# Antibody mutations at the strand-rich face of a KTSC domain-containing protein

The binder, an antibody Fv, covers a surface of strands and loops, with some helix at its edges, on a KTSC domain-containing protein from Loccivirinae.

Target sequence: MVAIGERWKFDSAQVDFTIVSLDEEWAYYRMNWNEVQRQSWLNNPVTEYYIDGYGGSYAKTRYHDPDQICKVRLSSFENGNVVRSE

Starting Fv: VH: QVQLVQSGAEVKKPGASVKVSCKASGYTFTDDGISWVRQAPGQGIEWMGWIDPEDGRTNYAQKVQGRVTMTTDRSTSTAYMDLRSLRSDDTAVYYCARDEFIETFFYIIFTAMAVWGQGTTVTVSS VL: DVVMTQSPLSLPVTLGQPASISCRSSQSVVNSNGDNDLNWFQQRPGQSPRRLIYKASNRDSGVPDRFSGSGSGTDFTLKISRVEAEDVGFYYCMQFLQSPATFGGGTKVEIK

Modelled complex:
């Protein structure tokens, strides 16, 4: 059972995250960036993601704040996509 | 929670056009795409195309290319599908569906058609 | 177009028994990230489709754990470990790697 304050990571990821809130479908989290990583995001916050689907490759542009709140489905904690960090 | 609510049933004559609306709620409308699909009586499900509300980019199935236009209105969180030059074989239930993007900070995962509207029956008869 | 072939087309099942539905694509549905761009949908009588499984094996929130998906590449399976009366309806697989996205012909699950 996932709970607020717990540390988890995406499987194979190097950086973990902390659960800050929950609802019926989602866990909301903040990444635990170290100081070097945090400054890197502050200096270069723009990311382009390339996604395959429907026969194309689509660019999505996102602006990242290293303190932004992200979300992940609660089912990801059940199926092994997200694992305990501690 | 996340809902897609579509406009009501339509009866049309061949050669007319139809515009179906799909009002989204419960998420940030511009974060995810909207697919349109249809299901003719006794037939399978057919994908018609997709629109990205973030920038208005569309991708239409070749079978309906030239007859379909997909648009969005950000101010009302509503997607529209306009199908022109209707034929009797366009008789179907039309659905909108949310094409979900899940962001993990490292990459975006595309999971297609996460939530569906209730459907809009379009009947084309002479 | 990528052809999606489901079997069986009709699946009468005794309540409480397992059910298994096969889906085969005419070409690989693995995207550049190594994920299978294949979803499973349930359509109960008179209702719109509902997504059960995304990317071959990921169960959506609120979907009972008796539903599971497996497979990779071109061969996929949806399993219901213990069929309940509410599971009656049509089940569709769909690939979304290529345009157009394409659905299987459907499998009708009935209680016998």
């Amino acid at each position: 059972m996932v709970a607020i304050g717990e540390r988890w990571k995406f499987d194979s990821a190097q950086v973990d995250f902390t659960i800050v809130s929950l609802d019926e479908e989602w866990a909301y989290y903040r990444m635990n960036w170290n100081e070097v990583q945090r400054q890197s995001w502050l200096n270069n916050p723009v990311t382009e993601y390339y996604i395959d689907g429907y026969g194309g490759s689509y660019a999505k542009t996102r602006y990242h704040d290293p303190d932004q709140i992200c979300k992940v489905r609660l089912s990801s904690f059940e199926n092994g996509n997200v694992v305990r960090s501690e | 929670q996340v809902q897609l609510v579509q406009s009501g049933a339509e009866v049309k004559k061949p050669g007319a056009s139809v515009k179906v609306s799909c009002k989204a709620s419960g998420y940030t409308f511009t974060d995810d795409g909207i697919s349109w699909v249809r299901q003719a009586p006794g037939q399978g499900i057919e994908w018609m195309g997709w629109i990205d509300p973030e920038d208005g980019r569309t991708n239409y199935a070749q079978k309906v290319q030239g007859r379909v236009t997909m648009t969005t209105d950000r101010s009302t969180s509503t997607a529209y599908m306009d199908l022109r030059s209707l034929r009797s074989d366009d008789t179907a239930v039309y659905y909108c569906a949310r094409d979900e993007f899940i962001e993990t900070f490292f990459y975006i995962i595309f999971t297609a058609m996460a939530v569906w509207g209730q459907g809009t029956t379009v009947t084309v008869s002479s | 177009d990528v052809v999606m072939t489901q079997s069986p087309l009709s699946l009468p099942v005794t309540l409480g028994q397992p059910a298994s539905i096969s889906c085969r694509s005419s070409q690989s549905v693995v995207n550049s990230n190594g994920d299978n761009d294949l979803n499973w949908f349930q359509q109960r009588p008179g209702q719109s489709p509902r997504r059960l499984i995304y990317k071959a094996s990921n169960r959506d929130s609120g979907v009972p754990d008796r539903f599971s998906g497996s497979g990779s590449g071109t061969d996929f399976t949806l399993k219901i470990s213990r069929v309940e009366a509410e599971d009656v309806g049509f089940y569709y697989c769909m690939q979304f790697l290529q345009s157009p996205a394409t659905f299987g012909g459907g499998t009708k699950v009935e209680i016998k």

All structures and outcomes here come from computational prediction, and none has been tested by experiment. Heavy- and light-chain residues carry the prefixes H: and L: and are numbered sequentially along each chain; unprefixed residues belong to the target. Each candidate is built from and compared with the reference, the best design so far.

## The CDR-H3 loop

H:p.Phe105Asn, in CDR-H3, is predicted to be damaging. The original ring lies against Met31, Trp33, Trp41, His64, Gln68 and Cys70, while its backbone hydrogen-bonds to Tyr49. With asparagine, the model cannot place the binder reliably. A small polar amide is probably a poor filler for this largely aromatic and sulfur-containing pocket, and phenylalanine stays.

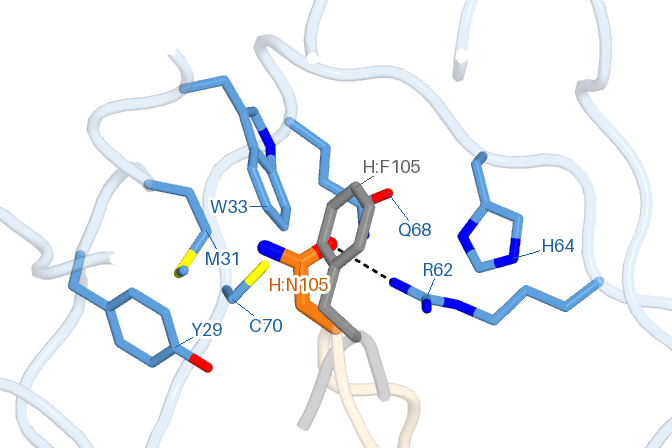
H:p.Phe105Asn near Met31, Trp33, His64 and Cys70, with the old side chain in gray, the new one in orange and target residues in blue. In every panel, a dashed line is a polar contact in that particular model; the description keeps to bonds found in a majority of the models.

## Light-chain loops

L:p.Ser32Ala, in CDR-L1, scores level with the reference. Serine hydrogen-bonds to Asp52 through both backbone and side chain, whereas alanine, lacking the hydroxyl, only grazes it. These bonds seem to add little, and the mutation is not kept.

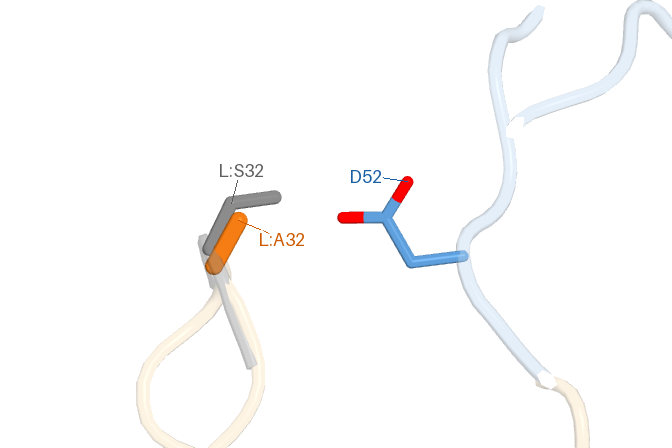
L:p.Ser32Ala beside Asp52.

In CDR-L2, L:p.Asn58Ser is predicted to be tolerated, without a gain worth keeping. Asparagine hydrogen-bonds to Asn79, but the shorter serine has no lasting target contact. Elsewhere, hydrogen bonds form from L:Tyr54 to Arg73 and from the L:Ser61 backbone to Glu25, while H:Glu100 loses its salt bridge to Arg73. These changes may offset one another.

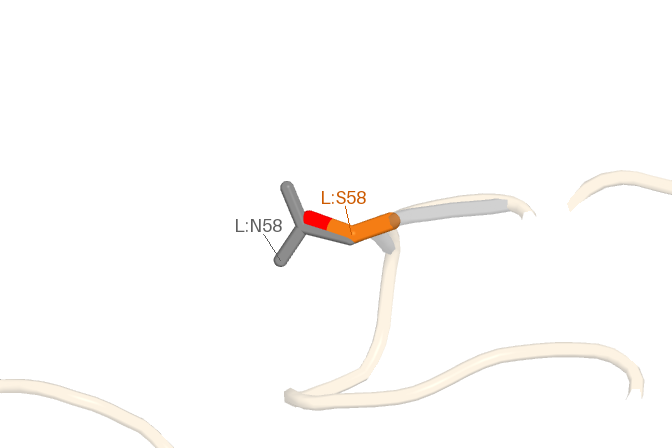
L:p.Asn58Ser, with the old binder laid onto the new pose and no target residue close enough to draw.

L:p.Asn58Thr also ranks alongside the reference and is set aside. Threonine brushes Asn79 and Asn81 without the original hydrogen bond. Since neither replacement carries a cost, that bond appears dispensable.

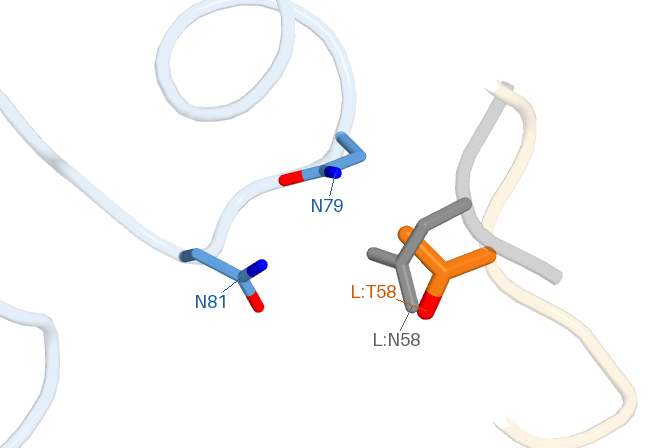
L:p.Asn58Thr near Asn79 and Asn81.

Predicted binding is essentially unchanged by L:p.Phe96Ile, in CDR-L3, which is not adopted. Both residues rest against Tyr54 and share a backbone-to-backbone hydrogen bond with it, suggesting that an aromatic ring is optional here. H:Ala112 replaces H:Met113 against Tyr54, and the L:Arg59 backbone gains a hydrogen bond to Arg73. The salt bridges from H:Glu54 to Arg62 and from H:Glu100 to Arg73 disappear.

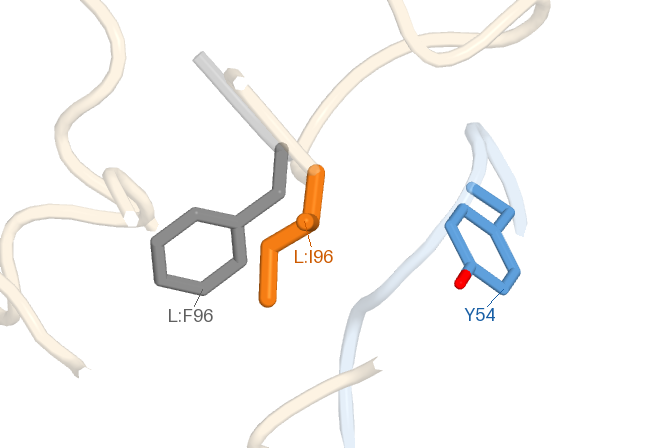
L:p.Phe96Ile beside Tyr54.

## Around Tyr54, Asp52 and Glu78

H:p.Asp99Thr, at the base of CDR-H3, is less likely to bind, by the model. Aspartate both hydrogen-bonds to Tyr54 and packs against it; threonine yields no trustworthy arrangement of the complex. A neutral, branched side chain may be unable to stand in for the carboxylate, so aspartate is retained.

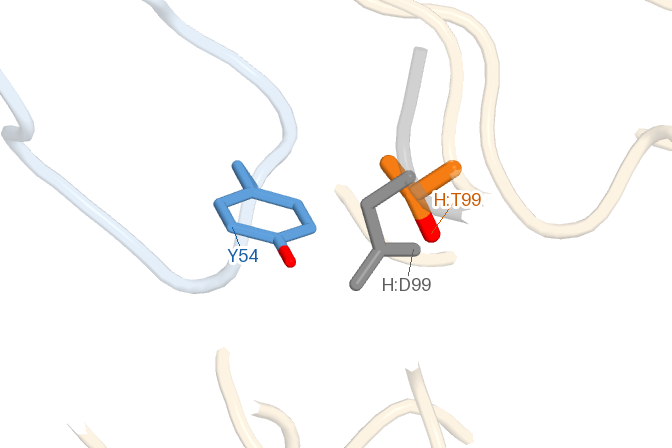
H:p.Asp99Thr beside Tyr54.

L:p.Ser32Glu ranks neither better nor worse, and the reference stands. The CDR-L1 hydrogen bonds to Asp52 give way to a close approach of negative charges. Meanwhile, H:Asp31 comes to rest on Arg62, L:Tyr54 hydrogen-bonds to Arg73, and the H:Glu100 salt bridge to Arg73 is lost. Any repulsion may be weak or offset by these shifts.

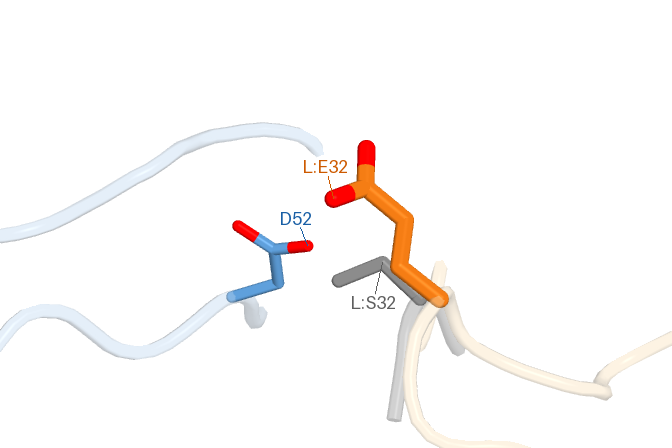
L:p.Ser32Glu near Asp52, with the old binder laid onto the new pose.

The model treats L:p.Arg59Gln, in CDR-L2, as neutral, so it is not carried forward. Arginine forms a salt bridge with Glu78 and a backbone hydrogen bond to Ser75, while glutamine makes no persistent contact. The ion pair may be worth little because water competes for such charges.

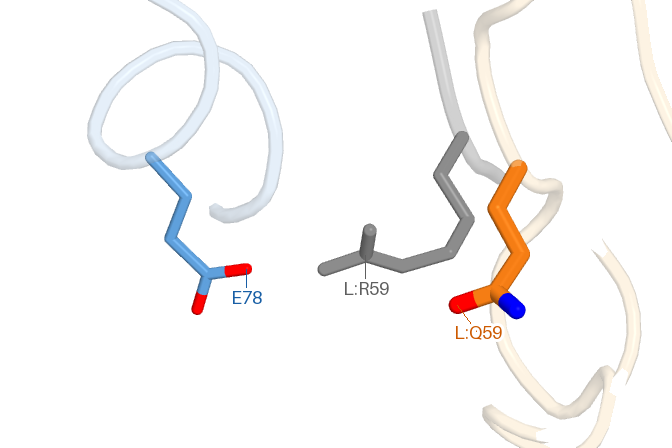
L:p.Arg59Gln near Glu78.

H:p.Ser35Gln, in CDR-H1, scores below the reference and is discarded. Serine hydrogen-bonds to Tyr54, which is also surrounded by H:Trp47, H:Trp50 and H:Phe110. With glutamine, the binder's position becomes uncertain. The longer side chain plausibly crowds this enclosed site.

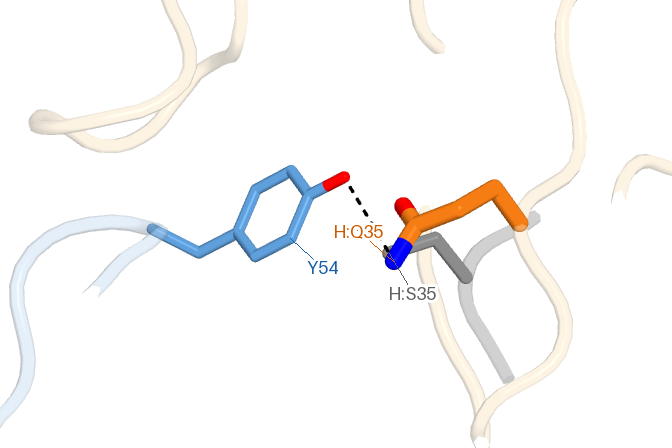
H:p.Ser35Gln beside Tyr54.

## Along the stretch from Ile51 to Lys60

H:p.Phe101Asn, in CDR-H3, is predicted to bind about as tightly as the reference and is not retained. Phenylalanine lies on Ile51 and Lys60, which asparagine only skims, and the H:Thr30 backbone gains a hydrogen bond to Lys60. The same substitution is damaging at H:Phe105, suggesting that a ring's value depends on the pocket around it.

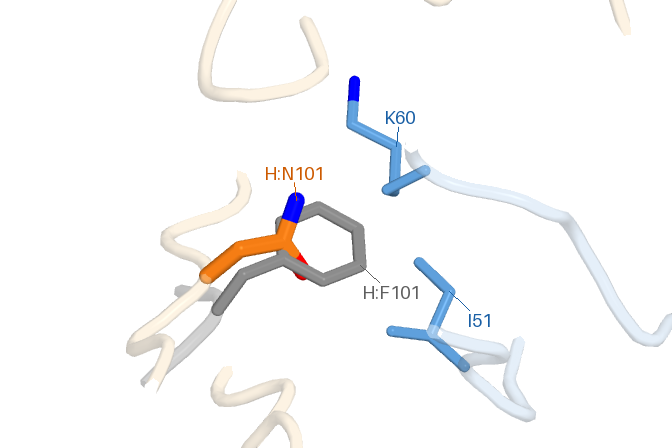
H:p.Phe101Asn near Ile51 and Lys60.

Ranking is likewise steady with H:p.Asn59Asp, in CDR-H2, so asparagine remains. Its amide hydrogen-bonds to Tyr58 and the backbone of Tyr54. Aspartate, whose side chain lacks a donor, keeps only a faint contact with Tyr54, implying that these bonds contribute little.

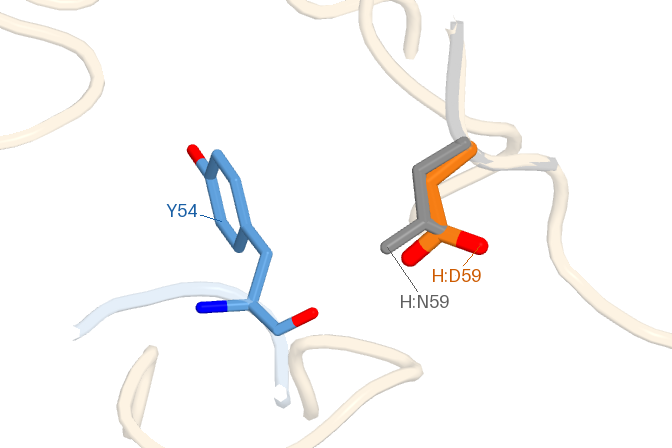
H:p.Asn59Asp near Tyr54, with the old binder laid onto the new pose.

L:p.Ser32Gly scores on a par with the reference and is left out. Glycine gives up serine's hydrogen bonds and hardly meets Asp52. With alanine and glutamate also tolerated, this CDR-L1 position appears permissive.

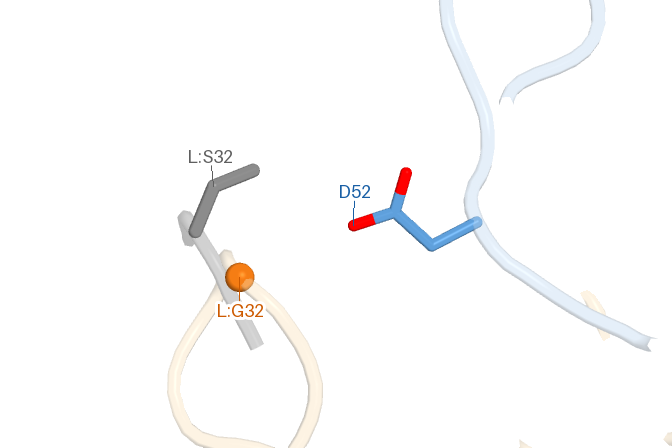
L:p.Ser32Gly beside Asp52.

## CDR-H3 between Arg62 and Phe10

H:p.Glu103Asp is predicted to bind much more tightly and becomes the reference. Glutamate packs on Arg62 and forms a salt bridge with it. Aspartate, one methylene shorter, loses the bridge but packs on both Arg62 and His64 and hydrogen-bonds to His64. Nearby, the H:Thr104 backbone gains a hydrogen bond to Tyr29, and H:Ile108 reaches Arg62. The shorter acid probably lets the loop settle more closely onto the target.

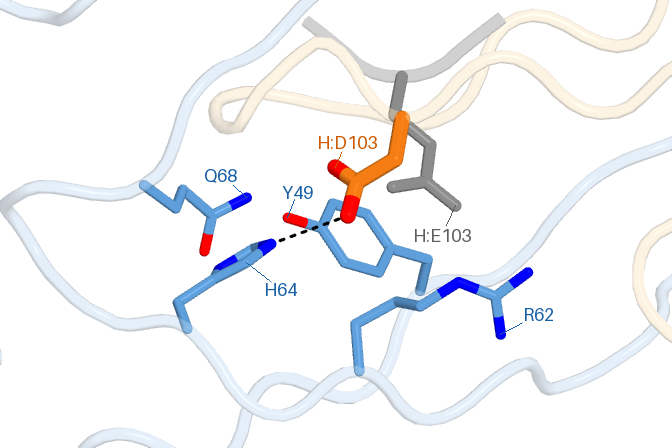
H:p.Glu103Asp among Tyr49, Arg62, His64 and Gln68.

At the next position, H:p.Thr104Ser ranks far worse and is dropped. Threonine sits against Phe10 and makes the backbone hydrogen bond to Tyr29, while serine scarcely reaches either residue. The missing methyl group likely supports both the packing and the local shape of the loop.

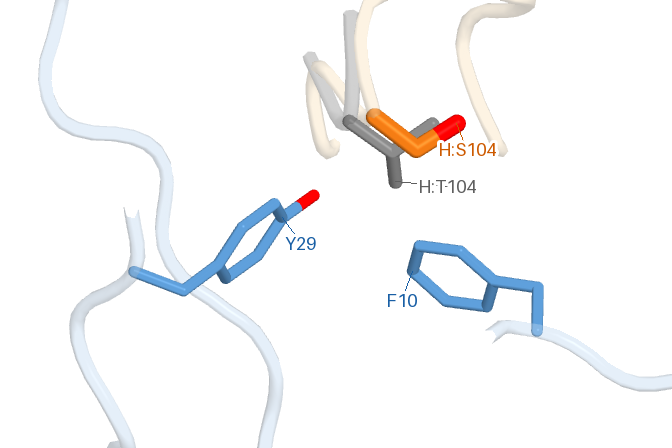
H:p.Thr104Ser near Phe10 and Tyr29.

H:p.Phe106Met is predicted to be advantageous and joins H:Asp103 in the reference. Phenylalanine by now contacts Phe10, Ala13, Met31 and Trp33; methionine keeps only Phe10 and Met31. The contacts alone do not explain the gain, although a flexible nonpolar chain may fit more easily than a rigid ring.

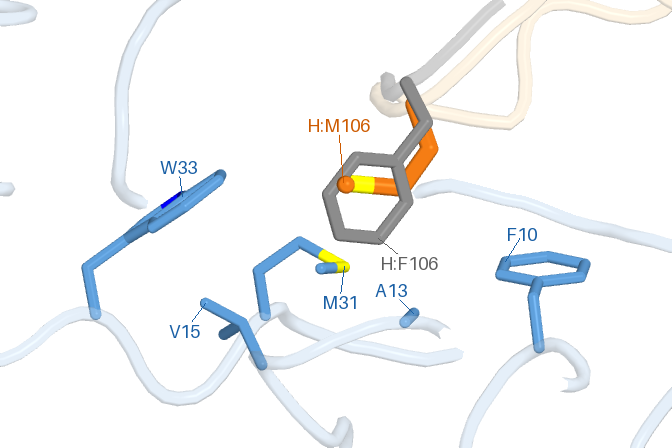
H:p.Phe106Met near Phe10, Ala13, Val15, Met31 and Trp33.

## CDR-H2 and CDR-L3

H:p.Pro53Ala, in CDR-H2, scores above the reference and is carried forward. Neither proline nor alanine has a stable target contact. Elsewhere, H:Asn59 loses its hydrogen bond to Tyr58, and H:Arg98 no longer lies near the similarly charged Arg73. Reduced repulsion or a freer backbone could contribute, but the cause is unclear.

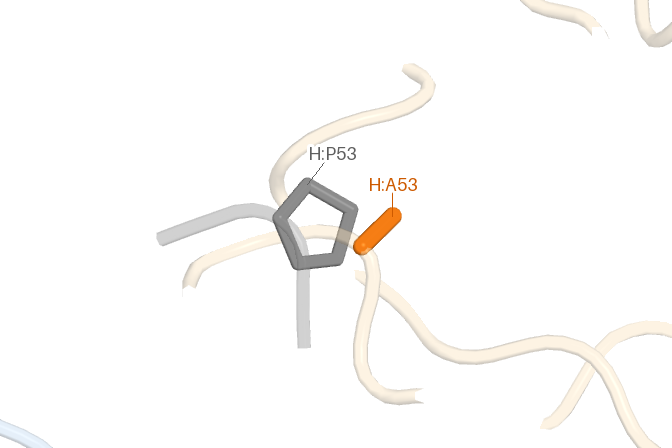
H:p.Pro53Ala, with no target residue close enough to draw.

L:p.Gln98Lys, in CDR-L3, leaves the ranking about where it is and is not adopted. Glutamine and lysine both make only glancing contact with Tyr54 and Gly55, so the added charge seems to find no partner.

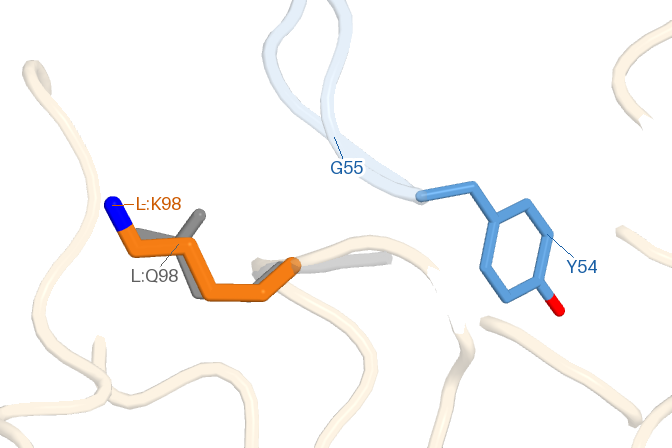
L:p.Gln98Lys near Tyr54 and Gly55.

## The interface as a whole

The best design is H:p.Pro53Ala + H:p.Glu103Asp + H:p.Phe106Met, with an unchanged light chain. It ranks far better than the starting Fv, and its interface is modelled with confidence.

Best design: VH: QVQLVQSGAEVKKPGASVKVSCKASGYTFTDDGISWVRQAPGQGIEWMGWIDAEDGRTNYAQKVQGRVTMTTDRSTSTAYMDLRSLRSDDTAVYYCARDEFIDTFMYIIFTAMAVWGQGTTVTVSS VL: DVVMTQSPLSLPVTLGQPASISCRSSQSVVNSNGDNDLNWFQQRPGQSPRRLIYKASNRDSGVPDRFSGSGSGTDFTLKISRVEAEDVGFYYCMQFLQSPATFGGGTKVEIK

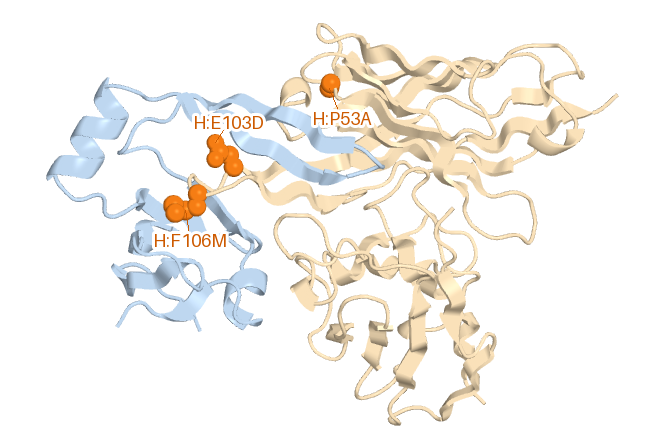
The whole final complex, with the target in pale blue, the binder in pale orange and the side chains that differ from the start as orange spheres.

The predictions favor a closely fitted CDR-H3. That means a short acid at H:103 beside Arg62 and His64, threonine at H:104 against Phe10, and a large aromatic ring at H:105 in the pocket lined by Met31, Trp33 and Trp41. At H:106, methionine is preferred to phenylalanine against Phe10 and Met31. Around the target's Tyr54, the model favors a small hydroxyl side chain at H:35 and a carboxylate at H:99. Away from direct contact, alanine is preferred to proline at H:53.

The changes to avoid, by these predictions, are replacing the H:105 ring with a small amide, trimming the H:104 methyl, lengthening H:35 to glutamine and exchanging the H:99 acid for threonine. The tested light-chain positions, along with H:59 and H:101, tolerate their individual substitutions without benefit. The predicted priority is therefore side-chain fit along H:103 to H:106 and around Tyr54, ahead of polar contacts with Asp52, Glu78 or Asn79.